Designing an antibody against ribosomal protein uS8

The target is bacterial uS8, an RNA-binding protein of the small ribosomal subunit. The site spans the end of a helix, neighboring strands and loops, and it carries both positive and negative charges.

Target sequence: MNFMDSISNMIIMLKNASLAGKESISFPSSKIKNAIAECLKKEGYVGQVSKKVKKGFPVLEIELVYTDKTPKITEVERISKQSRRVYFKMKDIHSIRNGSGLLVLSTPKGILSGKEARKEQVGGEALFKLW

Starting antibody Fv, heavy and light variable domains: VH: QVQLQESGPGLVKPSETLSLTCTVSGYSISSGGRWNWIRQPFGKGLEWMGYISYDGSTNFNPSLKNRVTISRDTSKNQFSLKLSSVTAADTAVYYCARPRSTSDDNYWGQGTTVTVSS VL: DIQMTQSPSSLSASVGDRVTITCRASQDIDNDLNWYQQKPGKAPKLLIYYASYLASGVPSRFSGSGSGTDYTFTISSLQPEDIATYFCQQGYRFQVTFGGGTKLEIK

Structure prediction before any mutation:
């Protein structure tokens, strides 16, 4: 049995649900998933983010974003993995931002987009990017 | 807390345009969601007519697409149905709804009966 | 277009009976399916969403199962207040389609 890390699972679920035209998606809540979802909401890649309880378990529900039936999230790429962590300095974040969609990092100031990390003058662990 | 309420004339003459408005409270229709019109002829099943999405895009039932227009007024948090060239077959209860399948935040208006009669 | 075939169109059962209603989609709908209860003169009430999740406040005797094209709704022990018409509804890929309905009566 292959075990996928929880961040990889989250971003693959977001991609698959977006391509399927779903209005929202939910999965088990956690501190890091909630922080990632709020970062994506701030950057306009997801809509409302809600914490709910289903069958006694906390879940995170995320509304998906479309423009004229075209999903905002079409591809995802996990950058840092448990087997190999990837860290960017602030200067490296700028170059990635210019070339593609949204980069999400874990930083000393929390989960931030590449743009936010540069504004806050921090580097961090590059979690994933999506477009 | 989210509530939908249909309004409009209950009687429409044949060949005229049926016009209904749904007022939404507790949620901004421009923030999210797909805002649907669904009808039910007396003693029959539910028929999806179409929706307007939070981004203003629309999708209609192909069997009705030549007669259906759905529009919105985001300043009043309302969305509206127009059904042209009505006949007695269009007599039904009309619902506005957000019939989500991915969440139990699923909302229906109480329904309004529209009778098409001379 | 996705077609939903609901069966049976009507059924009659006794209090305490197990009741099963099915919906078949014309293509895979990825669990994007609701079950509703509708009483005369009322709007549909959501019972089950996303094929198998019980809506808030709905009694546990109601359940849903299935995947792909084949979906099942079950009342484990029929109660007198369950007299109603039941509908499935799919919402896959920007479409909404309803099953034809099942009128449930108590013997």

Numbering is sequential along each chain. Residues marked heavy or light belong to the binder, and all others to the target. Nothing here is measured in a lab: structures and outcomes alike are computed.

At the start, heavy R98 and heavy R100 form salt bridges in an acidic patch made of target E23, E61 and E63. Light D30, light D32 and light Y50 surround target K22, while heavy Y54 and heavy D55 hydrogen-bond to the backbone of target Y66 and D68. Each candidate is compared with the parent, the best design so far.

Introducing heavy T102->Q / heavy S103->Y / light R93->I sharply lowers predicted affinity. Heavy T102 hydrogen-bonds to both the backbone and side chain of target S24, whereas the longer glutamine only grazes it. Heavy Y103 trades serine's bond to target E61 for bonds to target S26, and light I93 cannot replace arginine's bond to the target L19 backbone. The binder shifts and loses hydrogen bonds to target E63, Y66 and D68. No single swap can be blamed.

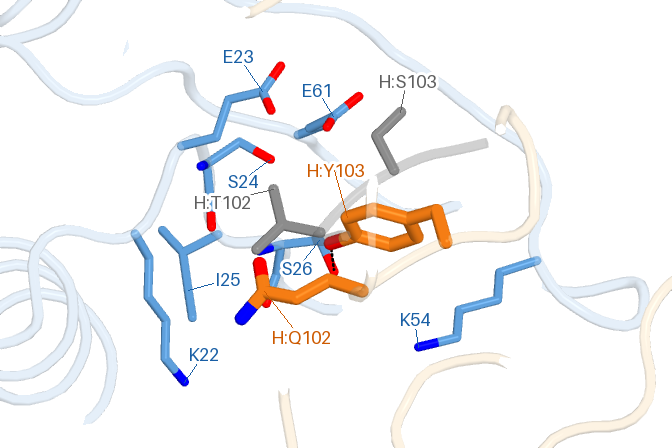
Heavy T102->Q / heavy S103->Y near target S24, S26 and E61, with old side chains gray, new ones orange and target residues blue. Here and below, any dashes link polar atoms that lie close in one sampled model; the text counts only contacts that most of the models share.

With light Y50->W, the takeaway is that predicted binding deteriorates. Tyrosine, in CDR-L2, hydrogen-bonds to target K22; tryptophan only packs against it. Heavy R100 also loses its salt bridge to target E63. The lysine seems better served by a hydroxyl than by a larger ring.

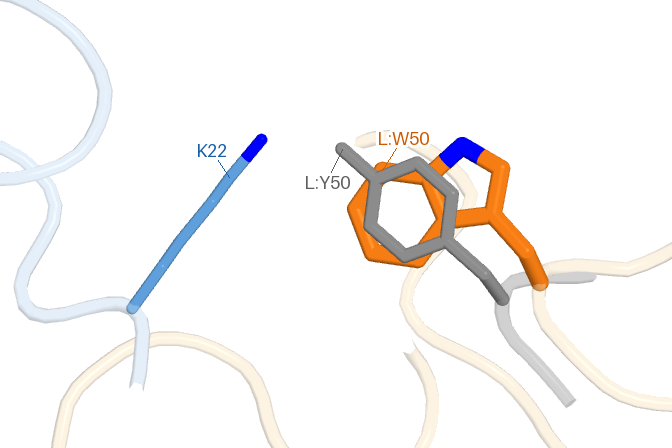
Light Y50->W beside target K22.

Swap in light D30->Y and the model gives a weaker binder. This CDR-L1 aspartate holds target K22 by a salt bridge and a backbone hydrogen bond, while tyrosine makes no lasting contact. Bonds to target E63, Y66 and D68 also go, suggesting that the grip on the lysine helps seat the whole binder.

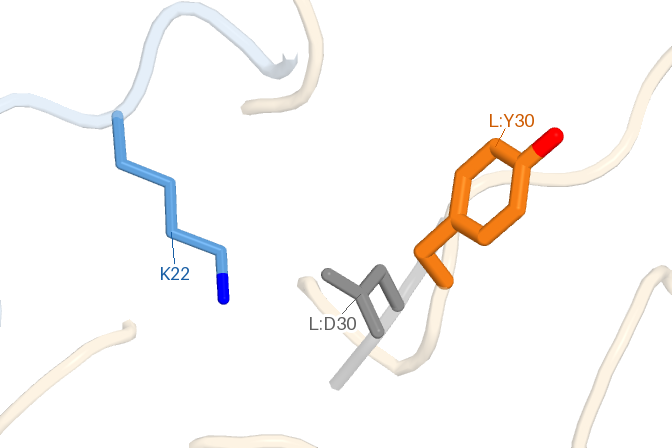
Light D30->Y beside target K22.

For the candidate carrying light D32->E, predicted association is disfavored relative to the parent. The salt bridge to target K22 survives, but light D30 loses its backbone bond to that lysine, and bonds to target L19 and D68 disappear. The extra methylene may force small adjustments, so matching charge is not enough.

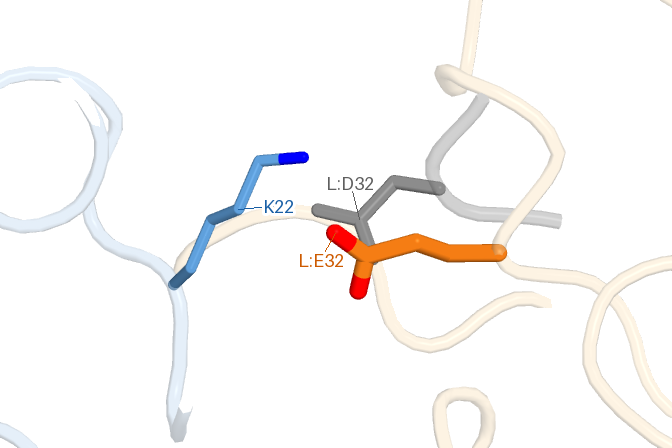
Light D32->E beside target K22.

Introducing heavy T102->D leaves predicted affinity about the same. Aspartate keeps both hydrogen bonds to target S24 and adds one from its backbone to target K54. However, it stops packing on target K22 and sits near the like charge of target E61, and heavy S103 loses its bond to that glutamate. Gains and losses plausibly cancel, and the starting design remains the parent.

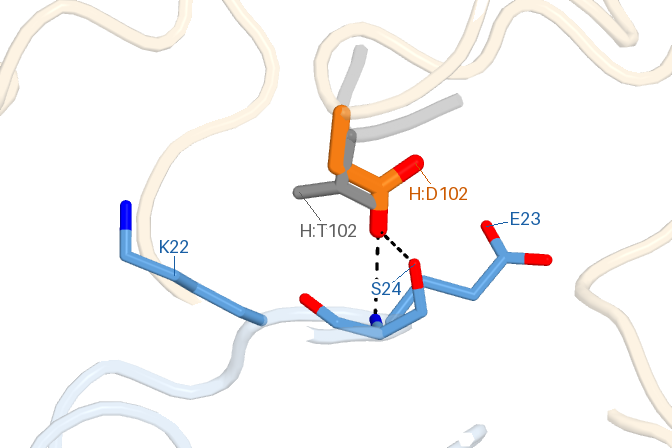
Heavy T102->D near target K22, E23 and S24.

The result for light Q95->R is that predicted binding improves. Neither side chain at this CDR-L3 position makes a steady contact with the target, so contacts do not explain the gain. This candidate becomes the parent, carrying light R95 forward.

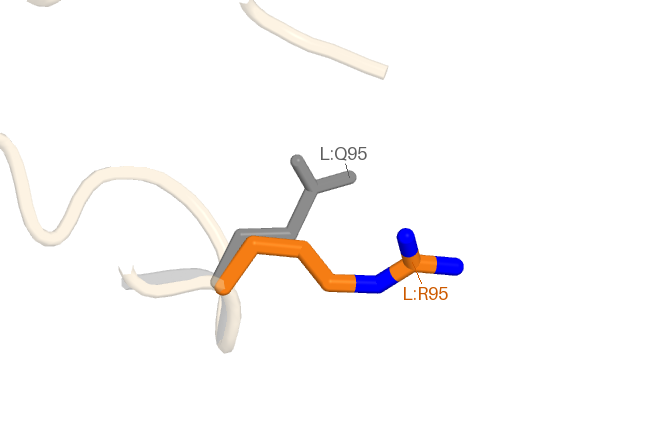
Light Q95->R, with no target residue close enough to draw.

Swap in light Y49->E and the binder is predicted to be much weaker. The framework tyrosine packs on target K54, and glutamate replaces that packing with a salt bridge. Nearby, heavy T102 and heavy S103 lose hydrogen bonds to target S24 and K52. Lysine has a long hydrocarbon stem, and covering it with a ring may be worth more than pairing its charge.

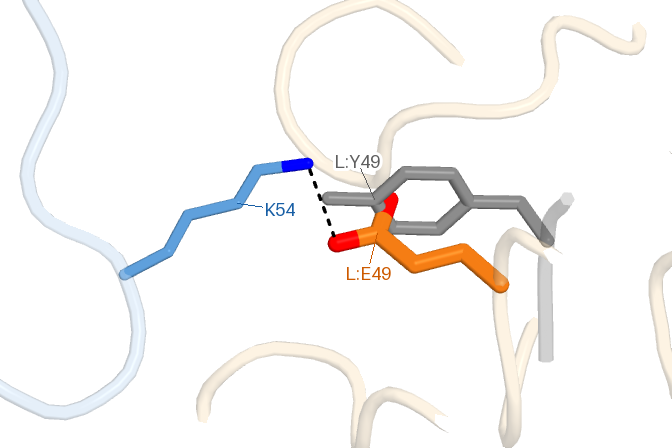
Light Y49->E beside target K54.

With light S52->N, modelled association is on par with the parent. Both small polar residues merely brush target K55, so this edge of CDR-L2 probably contributes little. The parent keeps its serine.

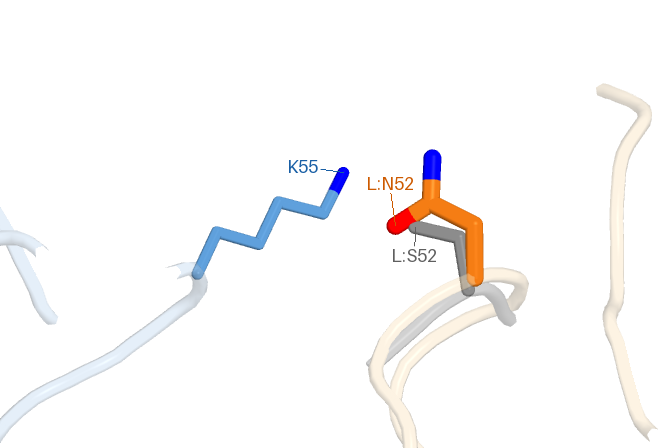
Light S52->N beside target K55.

Introducing heavy S103->T / light D30->E / light R93->Y lowers predicted affinity. Threonine loses the bonds that heavy S103 makes to target K52 and E61 in this parent, and light E30 hardly reaches target K22 despite keeping the charge. Light Y93 retains the backbone bond to target A20 and packs on it. Heavy D104 gains a salt bridge to target K54, but heavy R100 loses one to target E63. The swaps cannot be judged separately.

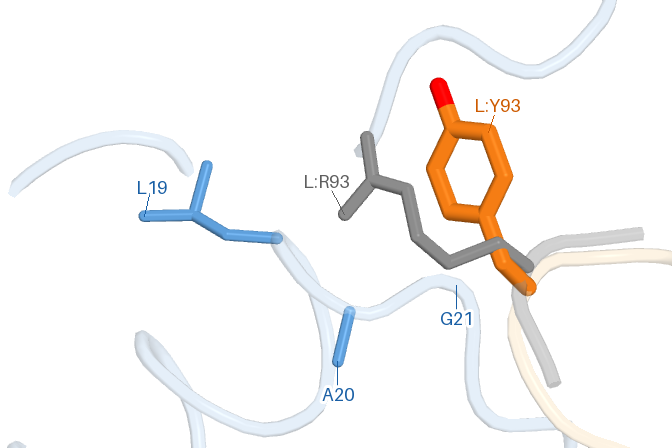
Light R93->Y near target L19, A20 and G21.

For heavy D104->R, the takeaway is that predicted binding deteriorates severely. The CDR-H3 aspartate makes only glancing contact with target K52, yet with arginine the model cannot place the binder reliably. Repulsion from target K52 and K54 is a reasonable guess, though there is no dependable structure to check it against.

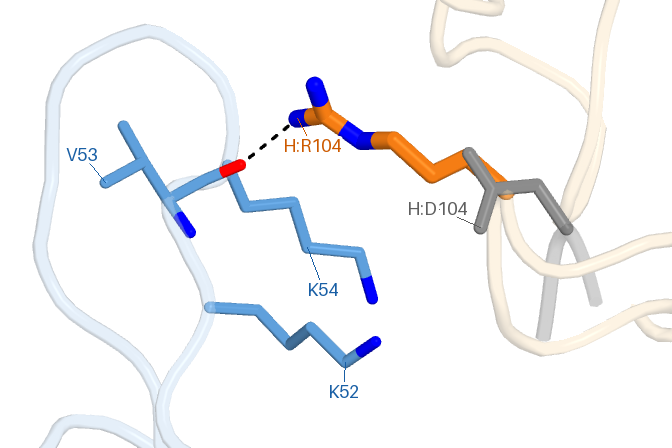
Heavy D104->R near target K52, V53 and K54.

Swap in light N31->I / light Y92->W / light R95->Q and the computed result is a far weaker binder. Light W92 packs on target A20, which tyrosine only skims, and light positions 31 and 95 stay out of steady contact. The binder shifts, losing its hold on target Y66 and D68 through CDR-H2. Undoing the earlier gain at light 95 may contribute, but this candidate does not isolate that effect.

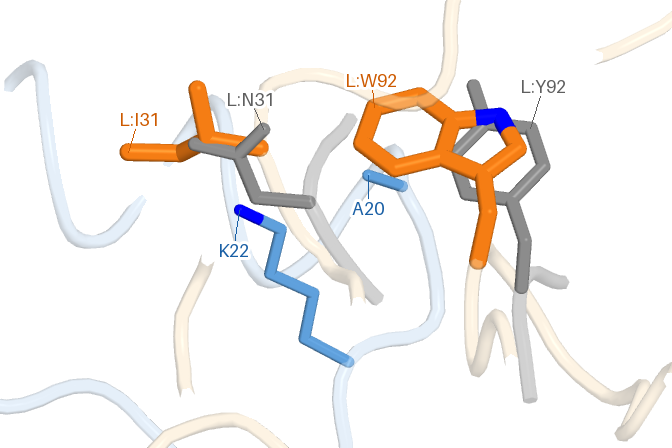
Light Y92->W / light N31->I near target A20 and K22.

For light D32->E / light Y49->G / light F94->L, predicted association is strongly disfavored, and no trustworthy binding orientation emerges. In the parent, light Y49 covers target K54, light F94 packs on target G21, Y66 and K69, and light D32 only grazes target K22. Removing two rings probably costs much packing, although the glutamate is already unfavorable when tried alone.

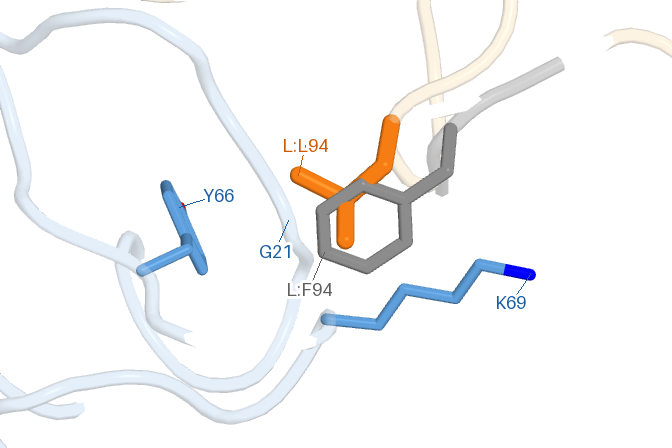
Light F94->L near target G21, Y66 and K69.

Introducing light D30->G / light A51->N / light Y92->W greatly lowers predicted affinity. Glycine gives up both the salt bridge and the backbone bond to target K22. Light 51 has no steady contact before or after, and tryptophan again packs on target A20. Losing light D30 is a plausible cause, though the other swaps may share in it.

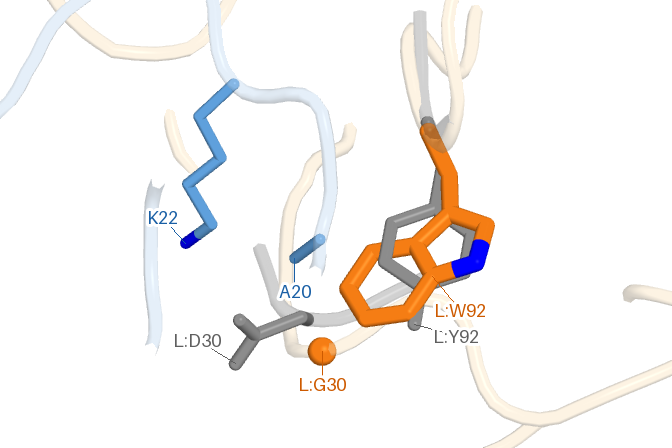
Light Y92->W / light D30->G near target A20 and K22.

The outcome for heavy Y54->W / heavy S57->H / heavy D104->Q is a steep fall in predicted binding. Tryptophan packs on target V65 but lacks the hydroxyl with which tyrosine can bond to the target Y66 backbone. Histidine extends serine's packing on target D68 to target T67, and glutamine loses the faint contact with target K52. Polar contacts to target G21, E63 and D68 vanish too. Added packing apparently does not repay these losses.

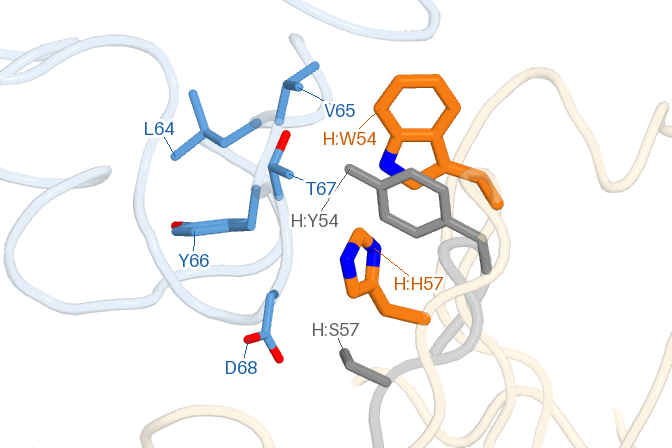
Heavy Y54->W / heavy S57->H along target L64 to D68.

Swap in light D30->N and the binder is expected to be weaker. Asparagine has nearly the same shape and keeps the backbone bond to target K22, but loses the salt bridge. Contacts with target S24 and D68 also thin out. This is the cleanest evidence that the charge at light 30 matters.

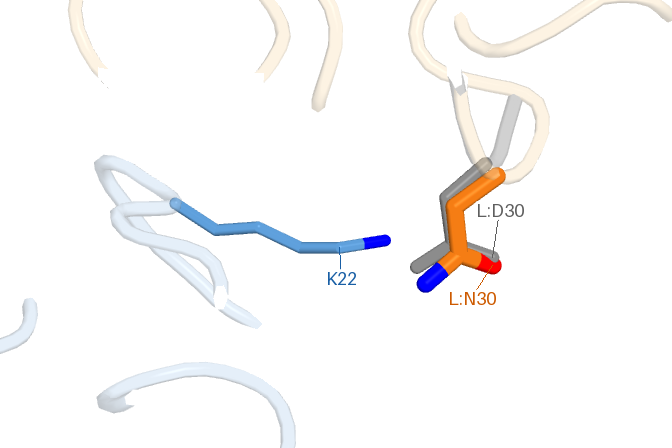
Light D30->N beside target K22.

For the candidate carrying light N31->I / light G91->S / light Y92->W, predicted association is favored over the parent. Light W92 packs on target A20, light positions 31 and 91 have no steady contact before or after, and heavy S103 loses its bond to target K52. The same isoleucine and tryptophan appear in an earlier, far weaker candidate, which has light G91 and light Q95. Context therefore seems to matter, and no one swap earns the credit. All three are kept.

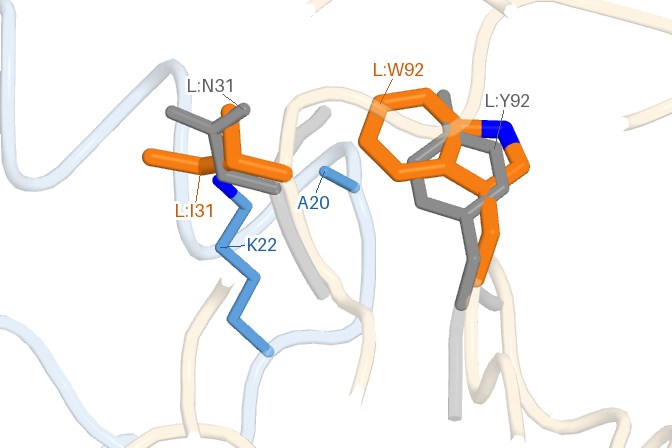
Light Y92->W / light N31->I near target A20 and K22.

This last candidate is the best overall and is predicted to bind far better than the start, with a confidently modelled interface. It carries light N31->I / light G91->S / light Y92->W / light Q95->R and an unchanged heavy chain.

Final sequence: VH: QVQLQESGPGLVKPSETLSLTCTVSGYSISSGGRWNWIRQPFGKGLEWMGYISYDGSTNFNPSLKNRVTISRDTSKNQFSLKLSSVTAADTAVYYCARPRSTSDDNYWGQGTTVTVSS VL: DIQMTQSPSSLSASVGDRVTITCRASQDIDIDLNWYQQKPGKAPKLLIYYASYLASGVPSRFSGSGSGTDYTFTISSLQPEDIATYFCQQSWRFRVTFGGGTKLEIK

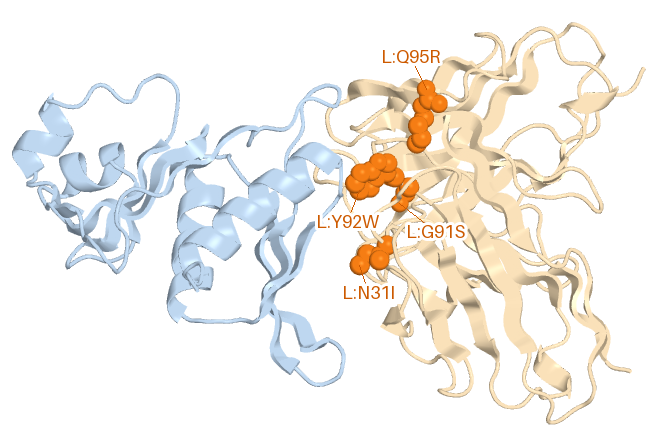
The whole final complex, with the target pale blue, the binder pale orange and side chains that differ from the start as orange spheres.

The predictions favor a binder that meets target K22 with a short acid at light 30 and a tyrosine hydroxyl at light 50, with aspartate preferred to glutamate at light 32. Target K54 favors an aromatic ring at light 49 over a counter-charge. In the best model, light W92 and light R93 cover target A20, and light F94 packs on target G21, Y66 and K69. Light R95 helps without steady contact.

On the heavy chain, the favored designs keep R98 and R100 against the target's acidic patch, a short hydrogen-bonding residue at 102 for target S24, and Y54 and D55 on the backbone of the target loop. The predictions argue against arginine at heavy 104, against neutralizing light D30, and against trading well-placed hydrogen bonds for extra bulk.